Editing an antibody Fv against a Paenibacillaceae esterase

The starting design is an antibody Fv, a paired heavy and light variable domain, and the model finds no dependable way to seat it on its target, an esterase from Paenibacillaceae. None of these binders has been made or assayed; all structures and binding effects are computed.

The target sequence, possibly one domain of the enzyme: MSNSFEELAEQAQATFWGYVGFELEQLSEASATISLQLQPHHLNLLGIVHGGVFMTMLDNAMGLVIMHDPTLRAVTATMNTYFLTNISKGTIYCKAELLHRTKRTITMTASIYDDSNERLAYASGSYRLLT

The starting design: VH: QVQLVQSGAEVKKPGSSVKVSCKASGGSLSGVIISWVRQAPGQGLEWMGGILSTFDVINYAQKFQGRVTITADESTSTAYMELSSLRSEDTAVYYCARQLFLFGAIIAMDIWGQGTMVTVSS VL: DIQMTQSPSTLSASVGDRVTITCRASQSIDDELAWYQQKPGKAPKLLIYKASKLASGVPSRFSGSGSGTEFTLTISSLQPDDFATYYCQQYKKTPYTFGGGTKVEIK

Predicted complex (target, then binder):
């Protein structure tokens, strides 16, 4: 019996991240990109992507930029989301970027794009550094 | 920026043990796998094992099972690799490397230590 | 264990050449493959992960492709800084095995 890295990775996929189906595409000090292959359970009754999926994707991408530095502790102060274009199928990509950092705050932006690089949603976020 | 800083070179006798340290400077061991990779002179890279200390998970390559012990101390952000029953064939540079573990995704080794030369000779 | 077979073992090239290095896995590793660059006396440096994703700070002349069992690293126009040894590595299943390396030398 072993508790392997692969077994642990499978257990982590049973969390909300894995339940939605996000995948990490790129991560650096100042940016993160995640993706989602759209499935029927991501859609609302009108057959387009649920706004909550977009909001979760934007939030997780921005959170990854912060989590890349494990010495940072931060809480979300605000997040403003703009829903620009509907979509129902294909793969969507969210890129989060650090815009500005002060002693006490981190300001971030994130956008969601389709396969054709058309912008579907946008958010700005402000995070307060705790220590 | 995170850096991995390893302990200095060692000269050892056959049959002894060596313990190499790997300190994460400017970061922590939380949420990362620290892997150990060795390279004999003029040879390729060989994965020995790794530790994800956040979840107390340790994996060893079967070749080294029973001779290698990998540990970590999160309070000092330091991982250790101990290789026992040293032989001349264990002469190599030993690297530690970081792999991010995020939401069930294991990332390739994005940050490497500078390496620690271990020489085993009579 | 998953065997990684890398070819060629040595490659002679000139600045400006297009260089292609291949890596074959003994079983499917999906896209969980990395490419590393190593210069003498230095630690390896990550170039490509997830078969095709460029690591932070890596020049765009480097690219990766493939999935399953066959993978390729391409340098579109070789630069003086690119003379080094290149390794592929699978990270789908422990032990995380490396290819034997490809030394890219000046012609």
């Amino acid at each position: 019996m072993s508790n392997s890295f692969e077994e642990l990775a499978e257990q982590a996929q049973a969390t909300f991240w894995g339940y939605v189906g996000f995948e990490l595409e790129q991560l650096s000090e100042a940016s993160a990109t995640i993706s989602l292959q759209l499935q029927p359970h991501h859609l609302n009754l009108l057959g387009i992507v649920h706004g909550g999926v977009f909001m979760t994707m934007l939030d997780n991408a921005m959170g990854l930029v912060i989590m890349h530095d494990p010495t940072l502790r931060a809480v979300t102060a605000t997040m403003n989301t703009y829903f620009l274009t509907n979509i129902s199928k294909g793969t969507i990509y969210c890129k989060a970027e650090l815009l500005h950092r002060t002693k006490r705050t981190i300001t971030m932006t994130a956008s969601i794009y389709d396969d054709s690089n058309e912008r579907l949603a946008y958010a700005s976020g402000s995070y307060r550094l705790l220590t | 920026q995170v850096q991995l800083v390893q302990s200095g070179a060692e000269v050892k006798k056959p049959g002894s043990s060596v313990k190499v340290s790997c300190k994460a400077s400017g970061g922590s061991l939380s949420g990362v796998i620290i892997s150990w990779v060795r390279q004999a002179p003029g040879q390729g890279l060989e994965w020995m094992g790794g530790i994800l200390s956040t979840f107390d998970v340790i994996n060893y390559a079967q070749k080294f099972q029973g001779r290698v012990t990998i540990t970590a101390d999160e309070s000092t952000s330091t991982a250790y690799m101990e290789l026992s029953s040293l032989r001349s064939e264990d002469t190599a540079v030993y690297y530690c490397a970081r792999q991010l573990f995020l939401f069930g995704a294991i990332i390739a080794m994005d940050i490497w230590g500078q390496g620690t030369m271990v020489t085993v000779s009579s | 264990d998953i065997q990684m077979t890398q070819s060629p073992s040595t490659l002679s090239a000139s600045v400006g050449d297009r260089v292609t290095i291949t890596c074959r896995a003994s079983q499917s590793i999906d896209d969980e493959l990395a490419w590393y660059q190593q210069k003498p006396g230095k630690a390896p440096k990550l170039l490509i992960y997830k078969a095709s994703k460029l690591a932070s700070g890596v020049p765009s002349r480097f690219s990766g492709s493939g999935s399953g069992t066959e993978f390729t690293l391409t340098i579109s126009s070789l630069q003086p800084d690119d003379f080094a040894t290149y390794y592929c590595q699978q990270y789908k299943k422990t032990p995380y095995t490396f290819g034997g390396g490809t030394k890219v030398e000046i012609k």

H: and L: mark the binder's heavy and light chains, and residues without a prefix belong to the target. Numbering runs sequentially along each chain and follows no antibody scheme. Each mutant is built on, and compared with, the reference: the best design so far.

Q: H:S28E + H:F103N puts an acid in CDR-H1 and swaps a CDR-H3 ring for a small amide. Neither old residue has a known partner. Which way, if any, would this move predicted binding?

A: Neither way; it stays about level. The placement remains uncertain, and the reference stands.

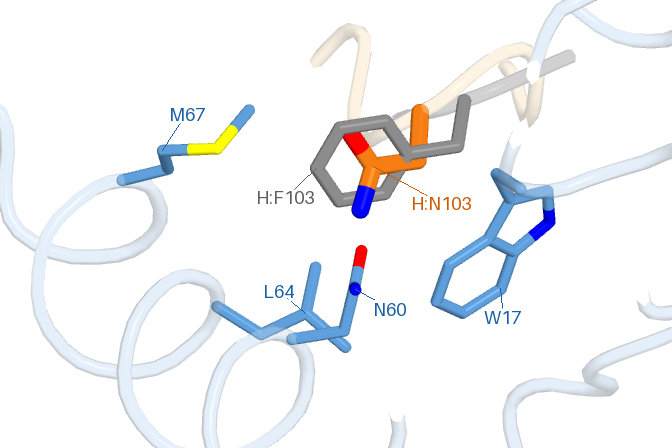
H:F103N near target Trp17, Asn60, Leu64 and Met67, with the old side chain gray, the new one orange and target residues blue. In every panel, a dashed line is a polar contact in that particular model; the text follows the consensus of the predictions, so the two can differ.

Q: H:G50L + H:L100F enlarges residues in CDR-H2 and CDR-H3, both without established contacts. True or false: mutant and reference are predicted to bind about equally?

A: False; the mutant is predicted to bind worse and is dropped. The added bulk may crowd the loops, but there is no trustworthy pose to check this against.

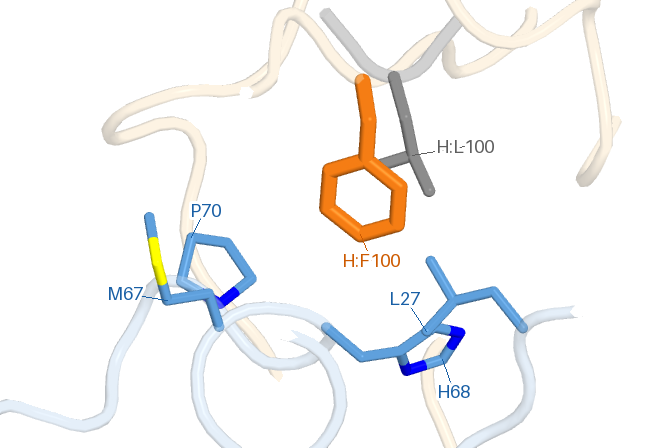
H:L100F with target Leu27, Met67, His68 and Pro70.

Q: H:G104F + L:Y96Q adds a ring to CDR-H3 and removes one from CDR-L3, again where contacts are unknown. How does modelled binding compare with the reference?

A: It is worse, and the pose is still unresolved. Losing either glycine's flexibility or tyrosine's broad surface could be responsible.

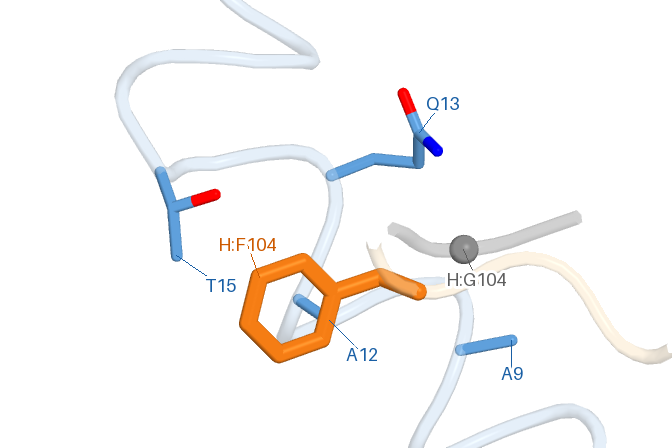
H:G104F with target Ala9, Ala12, Gln13 and Thr15.

Q: H:F103L replaces an aromatic CDR-H3 residue, so far without assigned partners, with a smaller hydrophobic one. Does predicted binding rise, fall or hold?

A: It holds, and the edit is not kept. The ring seems dispensable here, although an unsettled complex is a weak test.

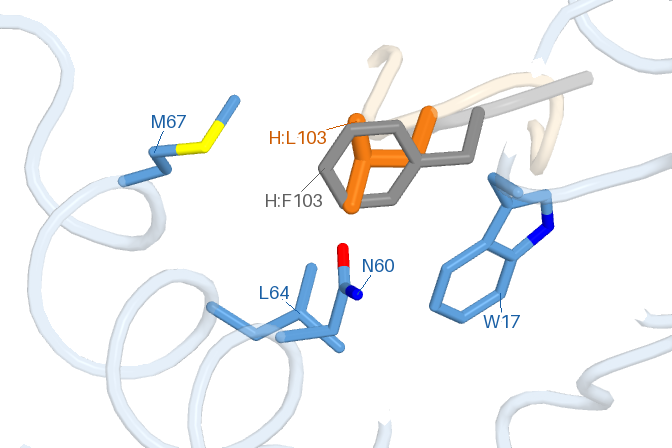
H:F103L with target Trp17, Asn60, Leu64 and Met67.

Q: H:I33M + H:L52M + H:V57H replaces branched hydrophobic residues in CDR-H1 and CDR-H2, whose contacts are undetermined. Is it true that predicted binding stays about equal?

A: No; the mutant is predicted to bind worse. Flexible methionines and a polar histidine may make a poorer hydrophobic surface, but no reliable pose confirms it.

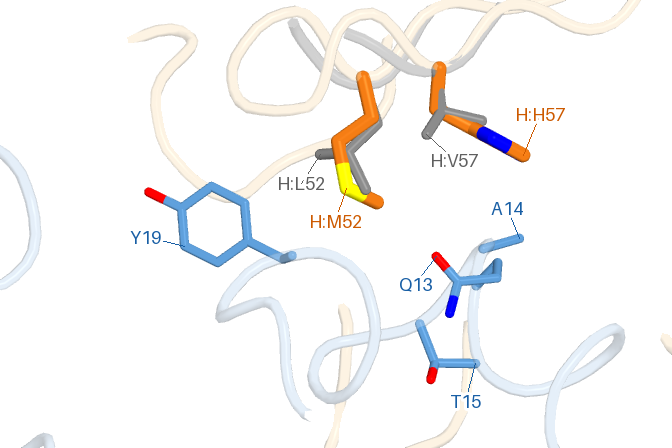
H:V57H and H:L52M near target Gln13, Ala14, Thr15 and Tyr19, with the old binder laid onto the new pose.

Q: H:G50Y + H:F101R puts a ring in CDR-H2 and a positive charge in CDR-H3. Neither old residue can be placed against the target. How is the mutant expected to bind?

A: Worse than the reference, with its position still in doubt. Both mutants that enlarge H:Gly50 have lost ground, which suggests limited room, though each carries another edit.

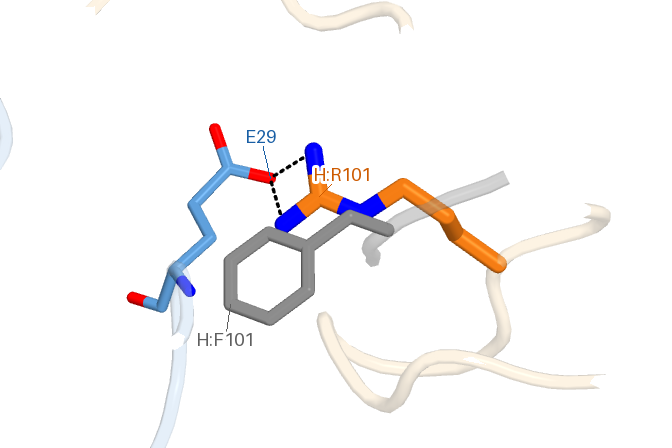
H:F101R near target Glu29, with the old binder laid onto the new pose.

Q: L:E32R reverses the charge of a CDR-L1 residue with no identified partner. In what direction, if any, would computed binding move?

A: It stays about where it is. No credible pose emerges to give the arginine a partner, and the starting design remains the reference.

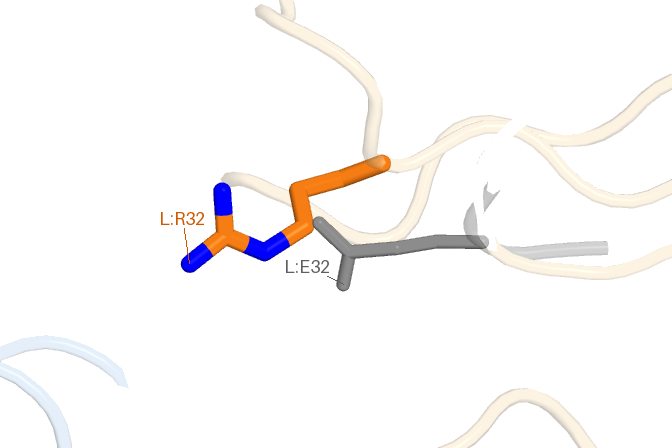
L:E32R, with no target residue close enough to be drawn.

Q: L:K53T replaces a long, charged CDR-L2 residue, also without known contacts, with a short hydroxyl-bearing one. True or false: the two designs are predicted to bind about equally?

A: False; the mutant is predicted to bind better and becomes the reference. A pose now emerges in which L:Thr53 hydrogen-bonds to the Glu25 backbone and rests against Gln26. These lie in a target strand, whose backbone probably suits a short polar side chain better than a mobile lysine.

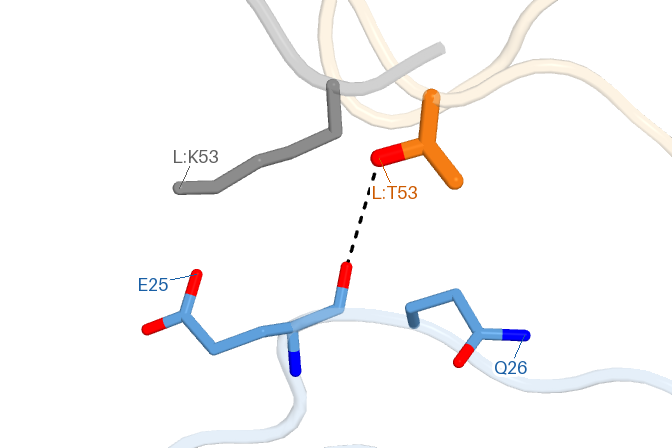
L:K53T with target Glu25 and Gln26.

Q: In H:S28I + H:G104R, the old serine grazes the loop residues Pro70 and Thr71, and the glycine brushes Ala9 and Ala12 on a helix. How does predicted binding compare afterward?

A: It is worse, and the pose becomes unreliable again. Like phenylalanine earlier, arginine may be too large for a spot beside the helix, though neither replacement of H:Gly104 is tested alone.

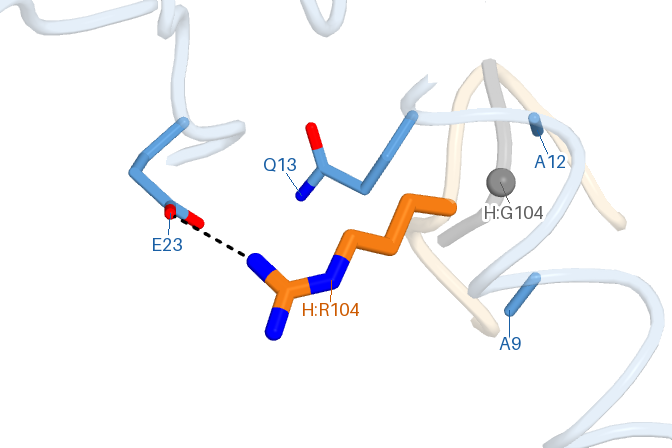
H:G104R with target Ala9, Ala12, Gln13 and Glu23.

Q: Consider H:L100R + H:F103L + L:E32R. H:Leu100 lies against His68. H:Phe103 nestles among Trp17, Leu64 and Met67, its backbone hydrogen-bonded to Gln13. L:Glu32 has no lasting contact. Which way, if any, does predicted binding go?

A: It stays about level, so the reference is unchanged. H:Arg100 adds a hydrogen bond to the His68 backbone, and L:Arg32 forms a salt bridge with Glu23. H:Leu103 keeps the hydrophobic contacts but not the Gln13 bond, and H:Leu102 slips off Leu64. Gains and losses may cancel.

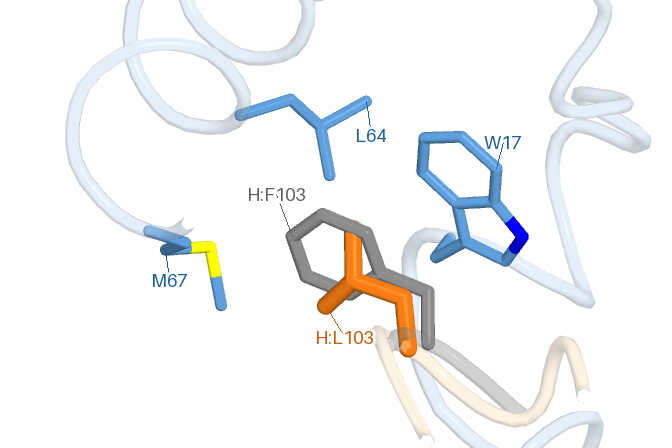
H:F103L with target Trp17, Leu64 and Met67.

Q: L:E32R + L:S56D changes the unengaged glutamate and a CDR-L2 serine that skims Ser28. True or false: predicted binding about matches the reference?

A: False; predicted binding improves, and both edits carry forward. L:Arg32 pairs with Glu23, and L:Lys50 gains a salt bridge to Glu25. L:Asp56 settles against Ser28 despite the like charge of nearby Glu29, while H:Leu100 loosens from His68. Matching the acidic strand with positive charges plausibly helps, but earlier mutants carrying L:E32R only drew level, so the credit belongs to the pair.

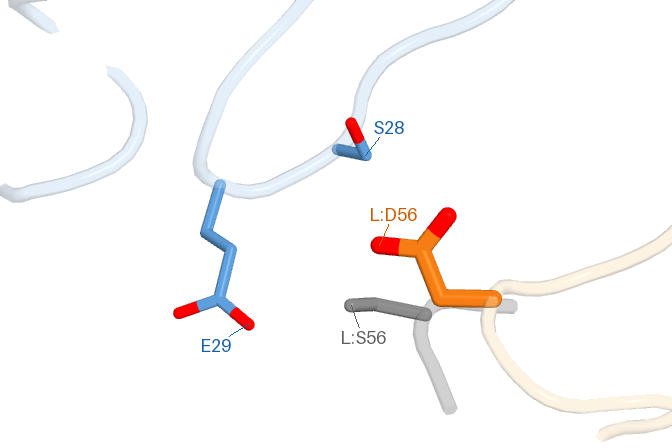
L:S56D with target Ser28 and Glu29.

Q: L:Y49F removes the hydroxyl from a framework tyrosine that hydrogen-bonds to the Leu27 backbone. How does modelled binding then compare with the reference?

A: It is far worse, and the tyrosine stays. L:Phe49 makes only glancing contact with Leu24, and the salt bridges to Glu23 and Glu25 both disappear. The hydroxyl appears to hold the light chain in register along the strand, so that its charges can meet their partners.

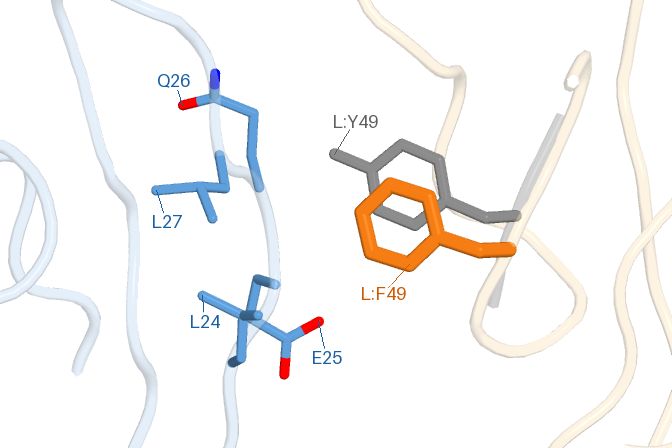
L:Y49F with target Leu24, Glu25, Gln26 and Leu27.

Q: In H:F103L + L:K93Y, the old phenylalanine contacts Trp17, Leu64 and Met67, with its backbone bond to Gln13, and the CDR-L3 lysine just reaches Glu6. Would predicted binding go up, go down or stay put?

A: It stays put, and the mutant is set aside. H:Leu103 covers the same patch without the Gln13 bond, and L:Tyr93 is as marginal as the lysine. Leucine seems an adequate substitute for the ring.

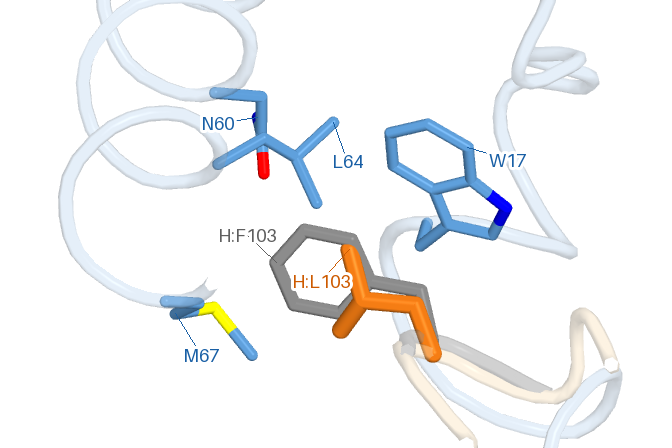
H:F103L with target Trp17, Asn60, Leu64 and Met67.

Q: H:L100Q + H:F103L + H:A105T lies entirely in CDR-H3. H:Leu100 lightly touches Leu27 and His68, H:Phe103 has the contacts just described, and H:Ala105 leans on Leu24. True or false: predicted binding is about equal to that of the reference?

A: False; the mutant is predicted to bind better and becomes the reference. H:Gln100 lies against His68 and hydrogen-bonds to its backbone and side chain. H:Leu103 keeps its patch, its backbone now bonding to Trp17, while H:Thr105 only brushes Trp17 and Leu24. Elsewhere, H:Val2 meets Pro70, H:Leu102 meets Leu24, and H:Ile107 meets Leu27. Glutamine's amide, both donor and acceptor, plausibly suits histidine and helps the loop settle, but no mutant isolates it.

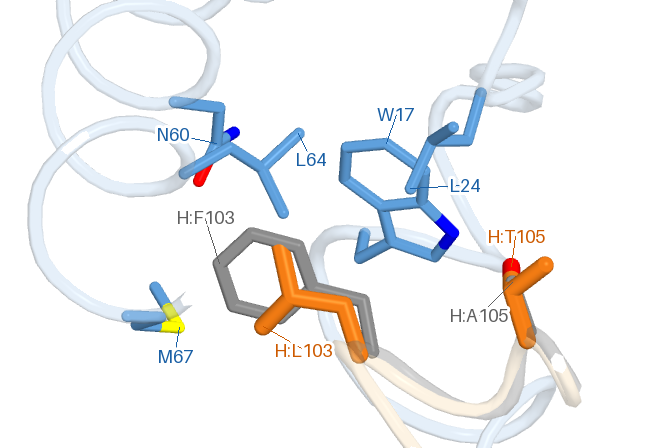
H:F103L and H:A105T with target Trp17, Leu24, Asn60, Leu64 and Met67.

This design is the best overall, carrying H:L100Q + H:F103L + H:A105T + L:E32R + L:K53T + L:S56D. It is predicted to bind far better than the start, with moderate confidence in the modelled interface.

The final design: VH: QVQLVQSGAEVKKPGSSVKVSCKASGGSLSGVIISWVRQAPGQGLEWMGGILSTFDVINYAQKFQGRVTITADESTSTAYMELSSLRSEDTAVYYCARQQFLLGTIIAMDIWGQGTMVTVSS VL: DIQMTQSPSTLSASVGDRVTITCRASQSIDDRLAWYQQKPGKAPKLLIYKASTLADGVPSRFSGSGSGTEFTLTISSLQPDDFATYYCQQYKKTPYTFGGGTKVEIK

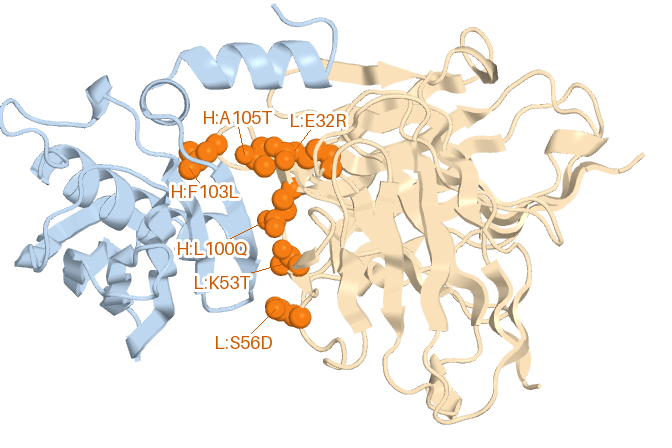
The whole final complex, with the target pale blue, the binder pale orange and side chains that differ from the start as orange spheres.

Along the target strand from Glu23 to Ser28, the predictions favor polar side chains that reach the backbone. L:Tyr49 and L:Thr53 have the clearest support, since each position is tested alone. Positive charges at L:Arg32 and L:Lys50 complement Glu23 and Glu25, and L:Asp56 ends up bonded to the Glu29 backbone.

In CDR-H3, the predictions favor hydrophobic residues: H:Leu102, H:Ile107 and leucine or phenylalanine at H:103 together cover Trp17, Leu24, Leu27, Leu64 and Met67. A hydrogen-bonding amide at H:100 fits His68. The helix bearing Phe5, Leu8 and Ala9 also takes largely hydrophobic partners, including H:Ile33, H:Leu52, H:Phe55, H:Val57, H:Phe101, H:Ile106 and L:Tyr96, with H:Asn59 bonding to the Phe5 backbone and L:Thr94 to Glu6.

Above all, the predictions argue against removing the L:Tyr49 hydroxyl. More tentatively, because those edits came in groups, they disfavor bulk at H:Gly50 and H:Gly104 and polar or charged replacements in the hydrophobic surface facing that helix.